# Nanobody design against a Clostridiaceae DUF3343 protein

The site on this DUF3343 domain-containing protein from a Clostridiaceae bacterium mixes hydrophobic, polar and charged side chains across helix, strand and loop. A binder has to cover the apolar surface without burying polar groups that lack a partner. All structures and binding effects described here are computed, and none is an experimental finding.

Target sequence: MKTYLITFSQTSQAIRGEGLLLDRGLSVKVIPLPSQIGAGCGICFRIQASELEEAGHCLREAGIEDIGIYEKTPKGYKEIER

Starting nanobody sequence: QVQLVESGGGLVQTGDSLRLSCAASGRTDGILLMGWFRQAPGKERELVAAIEWDDGSTYYADFAKGRFTISRDNAKNMLYLRMSSLKPEDTAVYYCAAIVYYVDSSGEESETYWGQGTQVTVSS

The two are predicted to dock like this:
């Protein structure tokens, strides 16, 4: 099963983003930002592949566009174009 | 699990200061972030301030900037909110919240815990 991380440049964006996604009924888990990802605030979201498109759309609609999206791979993390 | 107990609320006058405290107990070693939220009657609960537990990075809602200060004491598992220049619109129940990260047999998980709230009433 593929999982993704959504990363934020600032903690305020992550907090606002979590509220927006939960209001939409999306299942996100807040986790520490993995050390392999060198940019962003110290927390990020883990989300399942089936919800990623809706989550990204929700954040963009709310003006939260400075985000990173990463796919977990056997060797670490791979940044994905949004 | 994690228990959060707020204290320090009360009735104060416009312009006064007040310090809220939140004691965290139980399984606290996975705390990622703690924060203060508030809810006035008939309104949605809104973020006031948050602090990343390890490095102390802070975030404030716009209405709180310049008036409120969030801080923590990791050794005592205490979260604080110093509120100054209080206004009647700050009247609300103030809640402490914590996001706790852990790993179990189903993988990496997180959970948000809430206190019972402490009432702050600011009279004109």

Numbering is sequential along each chain, not by an antibody scheme. Every change is in the nanobody, and each mutant is built on and compared with the incumbent, the best design so far. The first incumbent is the starting nanobody, which cannot be placed reliably on the target.

1. Y59L/E108Y/S110L decreases predicted affinity. It replaces a CDR2 aromatic with leucine and makes two polar CDR3 positions more hydrophobic. Neither design has a dependable binding mode, so contacts cannot explain the loss.

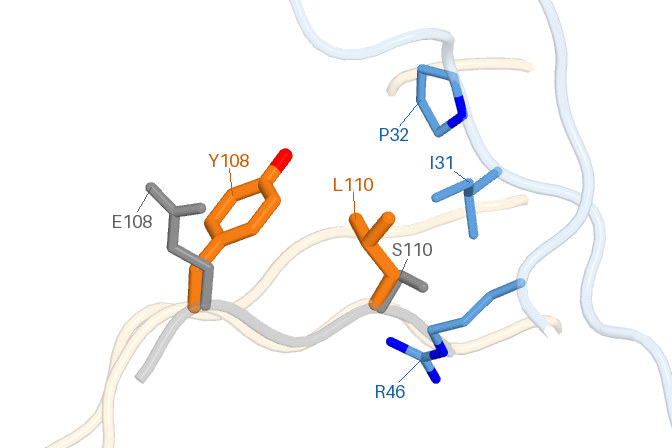
S110L and E108Y near target I31, P32 and R46, with the old binder laid onto the new pose; close-ups show old side chains gray, new ones orange and target residues blue. In every panel, a dashed line is a polar contact in that particular model; only those that persist from model to model count as bonds in the text.

2. I99L/V100Q/E109Y is computed to be unfavorable. These CDR3 changes alter aliphatic branching, add an amide and exchange an acid for a ring, but no defined interface emerges.

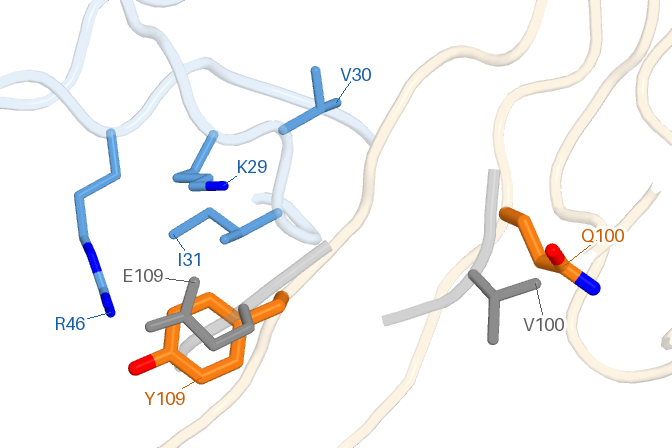
E109Y and V100Q with target K29, V30, I31 and R46.

3. Y59L alone comes out behind in the prediction. Removing this CDR2 ring and its hydroxyl is costly by itself, although the placement remains too uncertain to show why.

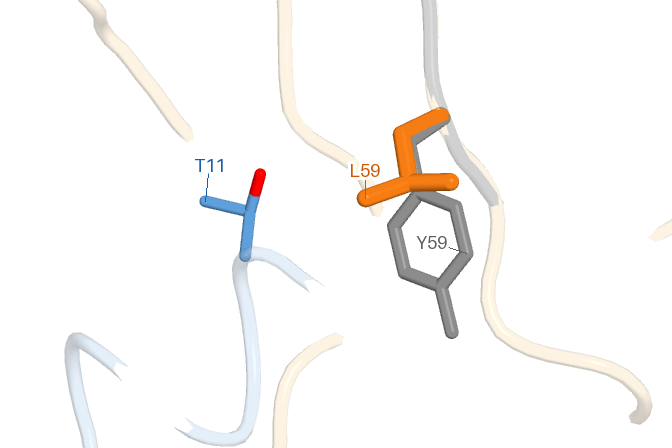
Y59L near target T11, with the old binder laid onto the new pose.

4. With L32F/Y59N/Y101F, predicted binding is weaker. CDR1 gains a ring, CDR2 loses one and CDR3 loses a hydroxyl. The complex is still unresolved.

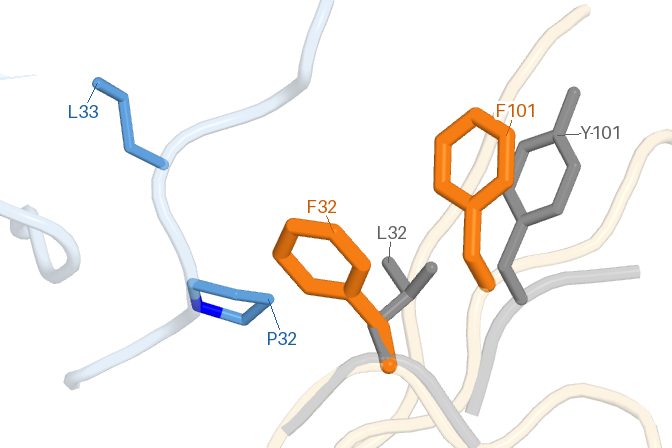
L32F and Y101F near target P32 and L33, with the old binder laid onto the new pose.

5. For E52R/Y101I/S110Y, predicted affinity decreases. The mutant reverses a CDR2 charge, removes one CDR3 tyrosine and introduces another, without yielding trustworthy contacts. The starting design stays the incumbent.

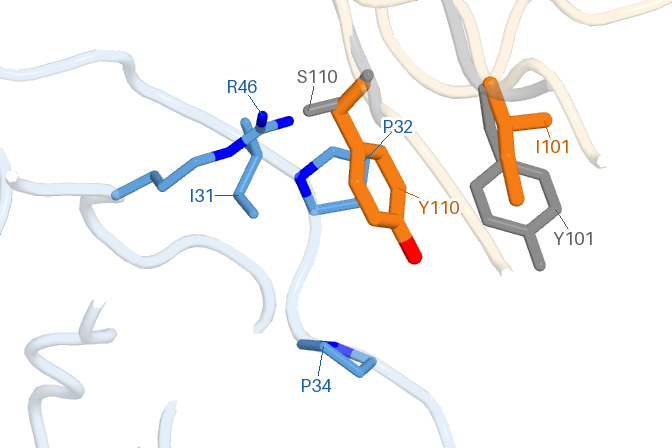
S110Y and Y101I near target I31, P32, P34 and R46, with the old binder laid onto the new pose.

6. E52K increases predicted affinity and becomes the incumbent. A defined binding mode appears, with K52 of CDR2 against target loop residue G42. No salt bridge is seen for the lysine, so the benefit may come from removing the acid or from its longer hydrocarbon stem. Arginine here was tested only alongside other changes.

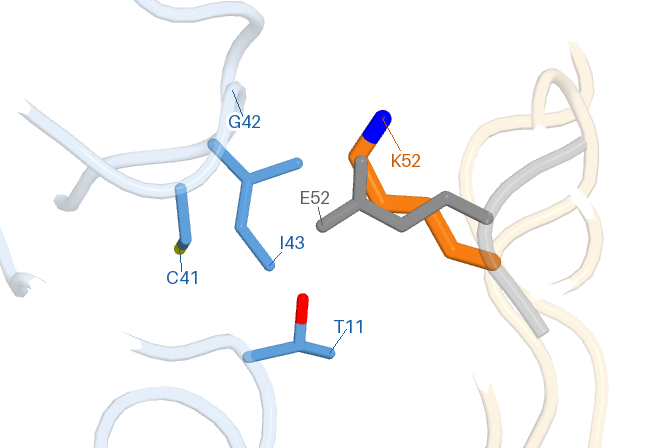
E52K with target T11, C41, G42 and I43.

7. L33I/Y59W/Y101R comes out far behind in the prediction. In the incumbent, binder L33 (CDR1) meets target I43, Y59 lies against target helix residues S12 and I15, and Y101 covers target I31 and P32. The mutant loses this defined arrangement. Arginine plausibly suits the apolar patch poorly, but its effect is not isolated.

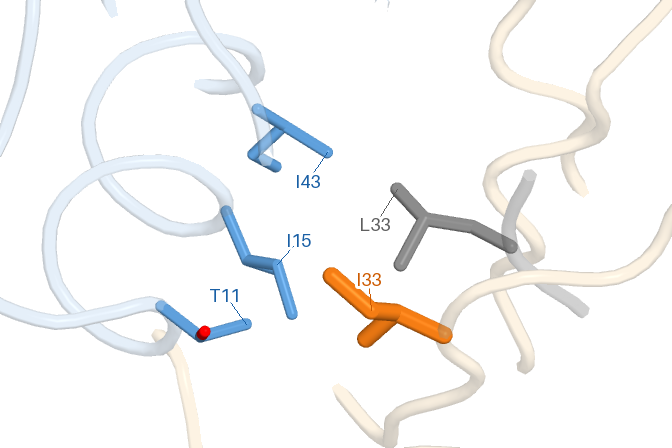
L33I with target T11, I15 and I43.

8. Y101W weakens predicted binding. The tyrosine rests on target strand residues I31 and P32, whereas the tryptophan mutant has no reliable placement. The larger ring may be hard to accommodate in this incumbent.

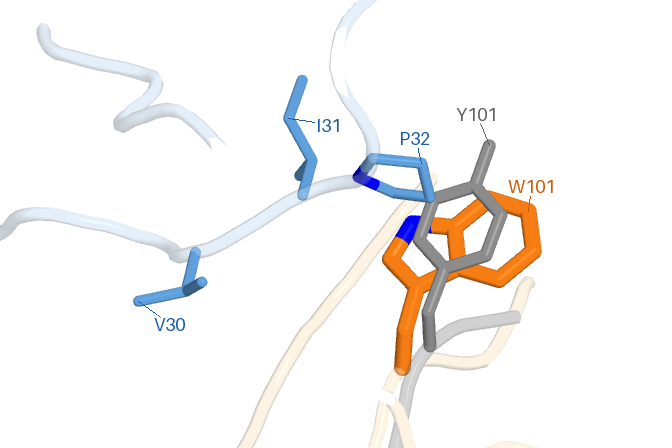
Y101W with target V30, I31 and P32.

9. L32I/L33N/Y101W is computed to be strongly unfavorable. The original residues all make hydrophobic contacts: binder L32 with target V30, I31 and P32, binder L33 with target I43, and Y101 with target I31 and P32. The placement becomes uncertain, perhaps partly because asparagine brings a polar amide to an apolar contact.

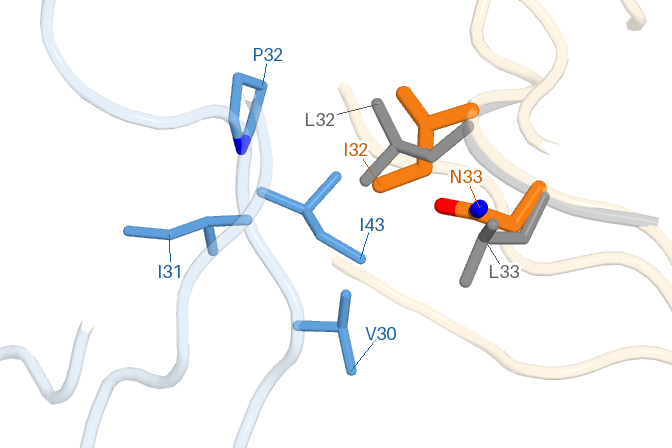
L33N and L32I near target V30, I31, P32 and I43, with the mutant laid onto the earlier design's pose.

10. Predicted affinity falls sharply with L32W/I99L/S110R. Binder L32 and I99 both contact target V30, while S110 hydrogen-bonds to the V30 backbone and, through its own backbone, to target K29. No dependable interface survives. The bulkier tryptophan and arginine could crowd this strand, and arginine could also be repelled by K29.

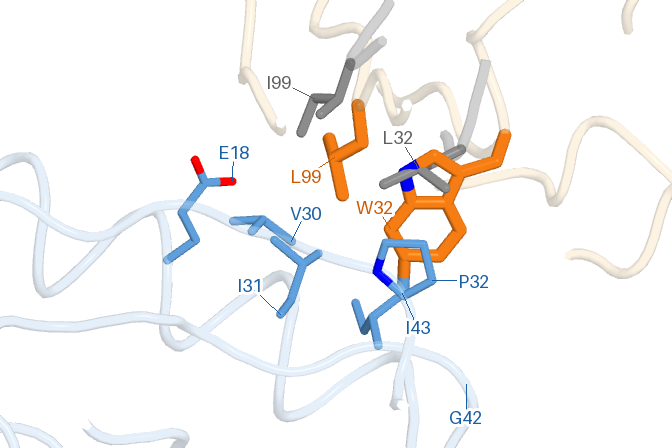
L32W and I99L with target E18, V30, I31, P32, G42 and I43.

11. L32I alone comes out behind in the prediction. Leucine's contacts with target V30, I31 and P32 give way to an uncertain placement. The two residues are isomers, so the cost in this background probably reflects shape.

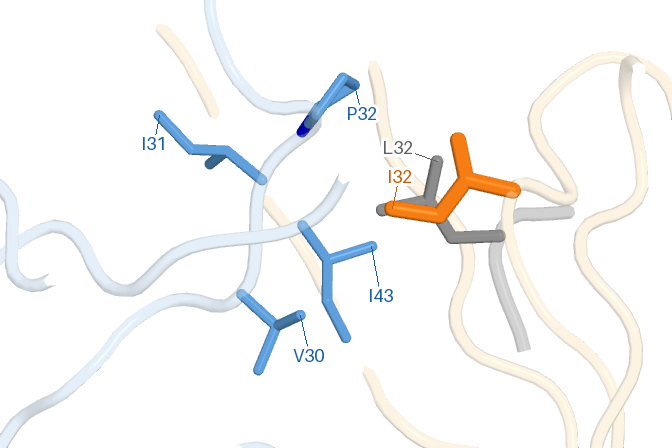
L32I with target V30, I31, P32 and I43.

12. With S110N, predicted binding is much weaker. Serine's hydrogen bonds to target K29 and V30 are lost along with the defined binding mode. Asparagine can also form such bonds, but its longer reach may not suit the incumbent's CDR3 geometry.

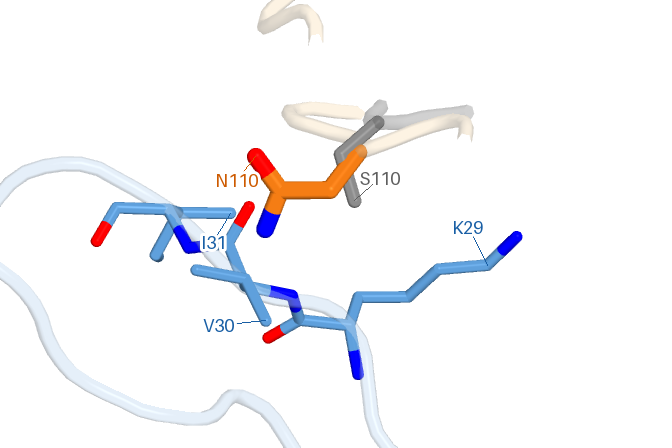
S110N near target K29, V30 and I31, with the mutant laid onto the earlier design's pose.

13. L33M/Y59L/E108Y greatly decreases predicted affinity. It alters the residues facing target I43, S12 and I15, and removes an acid at a position that makes a backbone hydrogen bond to target R46. The mutant cannot be placed with confidence, and the loss cannot be assigned to one change.

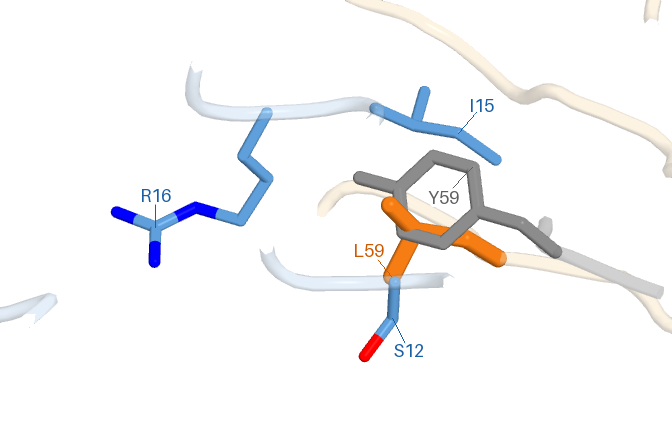
Y59L with target S12, I15 and R16.

14. D55I is computed to be highly unfavorable. D55 of CDR2 has no persistent target contact, yet the mutant loses the defined binding mode. The contacts do not explain this result.

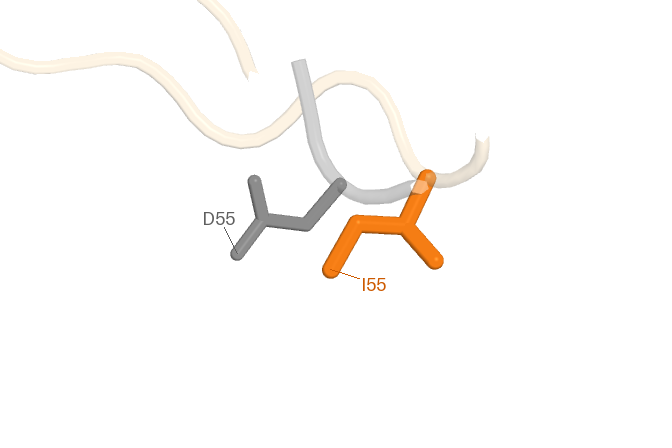
D55I, with no target residue close enough to be drawn.

15. With L32I/K52I/Y101W, predicted affinity increases greatly, and this mutant becomes the incumbent. Where binder K52 met target G42, I52 contacts target T11 and I43. Binder I32 retains the contacts with target V30, I31 and P32, and W101 those with I31 and P32.

An uncharged, branched side chain plausibly suits the T11 methyl group and I43 better than lysine does. L32I and Y101W were each unfavorable alone in the prediction, which suggests that K52I drives the gain or alters how they fit, but it is not tested alone.

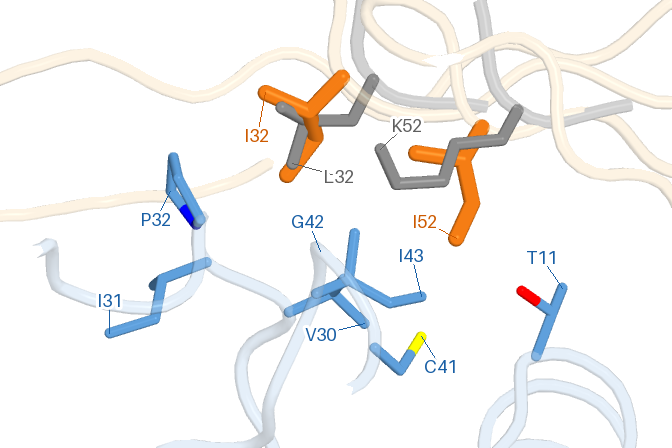
L32I and K52I with target T11, V30, I31, P32, C41, G42 and I43.

16. I52E/V100I/W101Y comes out well behind in the prediction. It restores the starting residues at 52 and 101 and enlarges V100, which has no lasting target contact. The interface is no longer defined. Returning a carboxylate to the surface at target T11 and I43 is a likely cost, consistent with mutant 6, though the smaller ring at 101 may contribute.

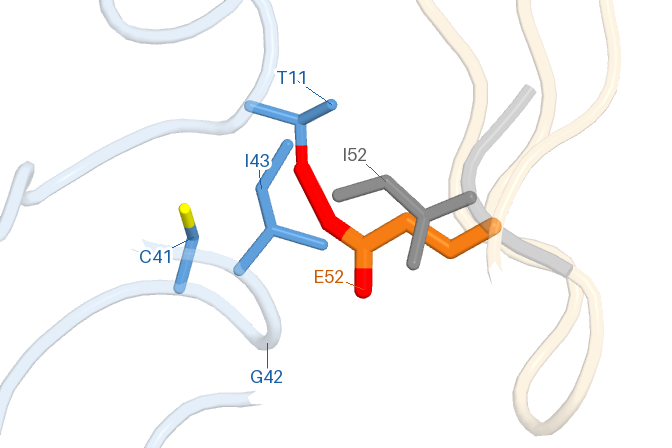
I52E with target T11, C41, G42 and I43.

17. Y59L, retested on this incumbent, makes predicted binding much weaker. The tyrosine now spans target S12, I15 and R16, while the leucine mutant has no secure placement. A flat ring with a polar tip probably matches this mixed helical surface better than a shorter aliphatic group.

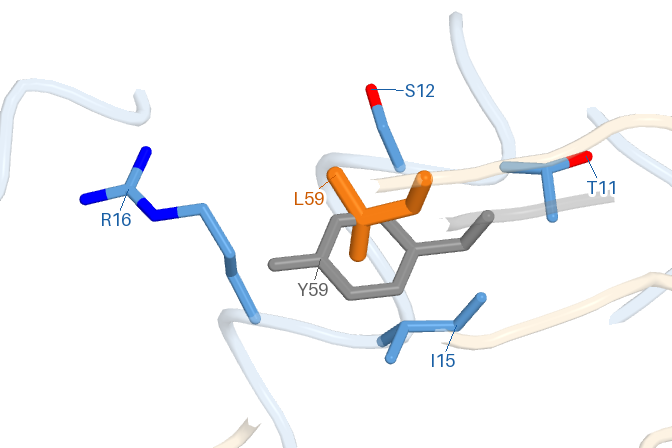
Y59L with target T11, S12, I15 and R16.

18. D55I/E108D/S110N is computed to be favorable and becomes the incumbent. Binder D55 only grazed target G42, whereas I55 lies against target C41. D108 keeps the glutamate's salt bridge and backbone hydrogen bond to target R46, and adds close contact with I31 and R46. N110 keeps the hydrogen bond to the target V30 backbone and nestles against K29 and V30. Binder S57 trades a hydrogen bond to target T11 for a packing contact.

The shorter acid may let CDR3 sit closer to the target, but no change is isolated here. D55I and S110N were each strongly unfavorable in earlier predictions, so their effects appear to depend on the surrounding residues.

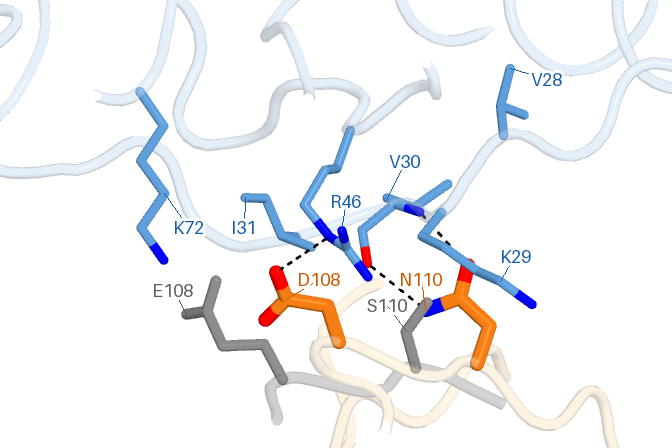
E108D and S110N with target V28, K29, V30, I31, R46 and K72.

19. For D29F/W53I/E111S, predicted affinity decreases markedly. These positions, one in each CDR, make no sustained target contact before or after. Losses occur elsewhere: binder A50 leaves target I15, D108 leaves target I31, and E109 loses its salt bridge to target K29. The changes may disturb the loop conformations that support those contacts.

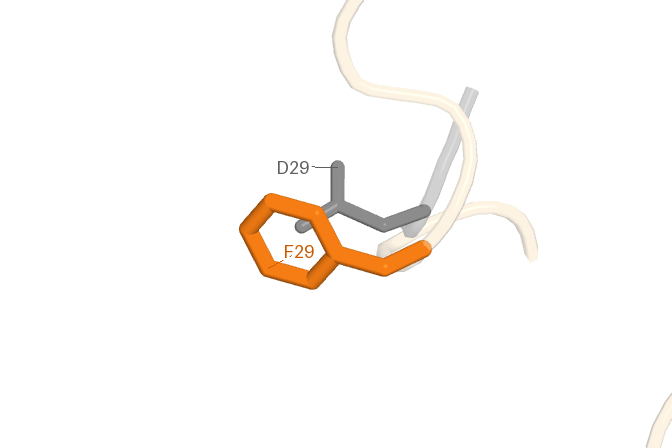
D29F, with no target residue near enough to be drawn.

The best design overall is mutant 18, which carries L32I/E52I/D55I/Y101W/E108D/S110N relative to the start. Its predicted binding is much stronger than the starting nanobody's, and its interface is modelled with moderate confidence.

Final nanobody sequence: QVQLVESGGGLVQTGDSLRLSCAASGRTDGIILMGWFRQAPGKERELVAAIIWDIGSTYYADFAKGRFTISRDNAKNMLYLRMSSLKPEDTAVYYCAAIVWYVDSSGDENETYWGQGTQVTVSS

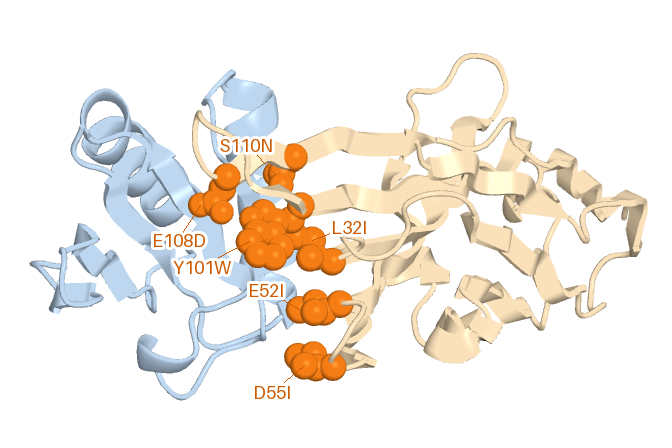
The final complex, with the target pale blue, the binder pale orange and side chains that differ from the start as orange spheres.

The predictions favor a hydrophobic center with polar partners at its edge. Binder I32, I99 and W101 cover the target strand at V30, I31 and P32. A branched apolar residue at binder 52 suits target T11, C41 and I43, with I55 adding contact at C41. Binder L33 and A50 meet target I15, and tyrosine at 59 spans target S12, I15 and R16. Acids at binder 108 and 109 pair with target R46 and K29, while a compact hydrogen-bonding residue at 110 reaches the target V30 backbone.

The predictions argue against glutamate at binder 52 and leucine at 59 and, less directly, against bulky residues at 110 or loss of the acid at 108. They also favor caution with loop residues that make no target contact, and retesting changes in combination, since four of the final six were computed to be unfavorable alone on an earlier incumbent.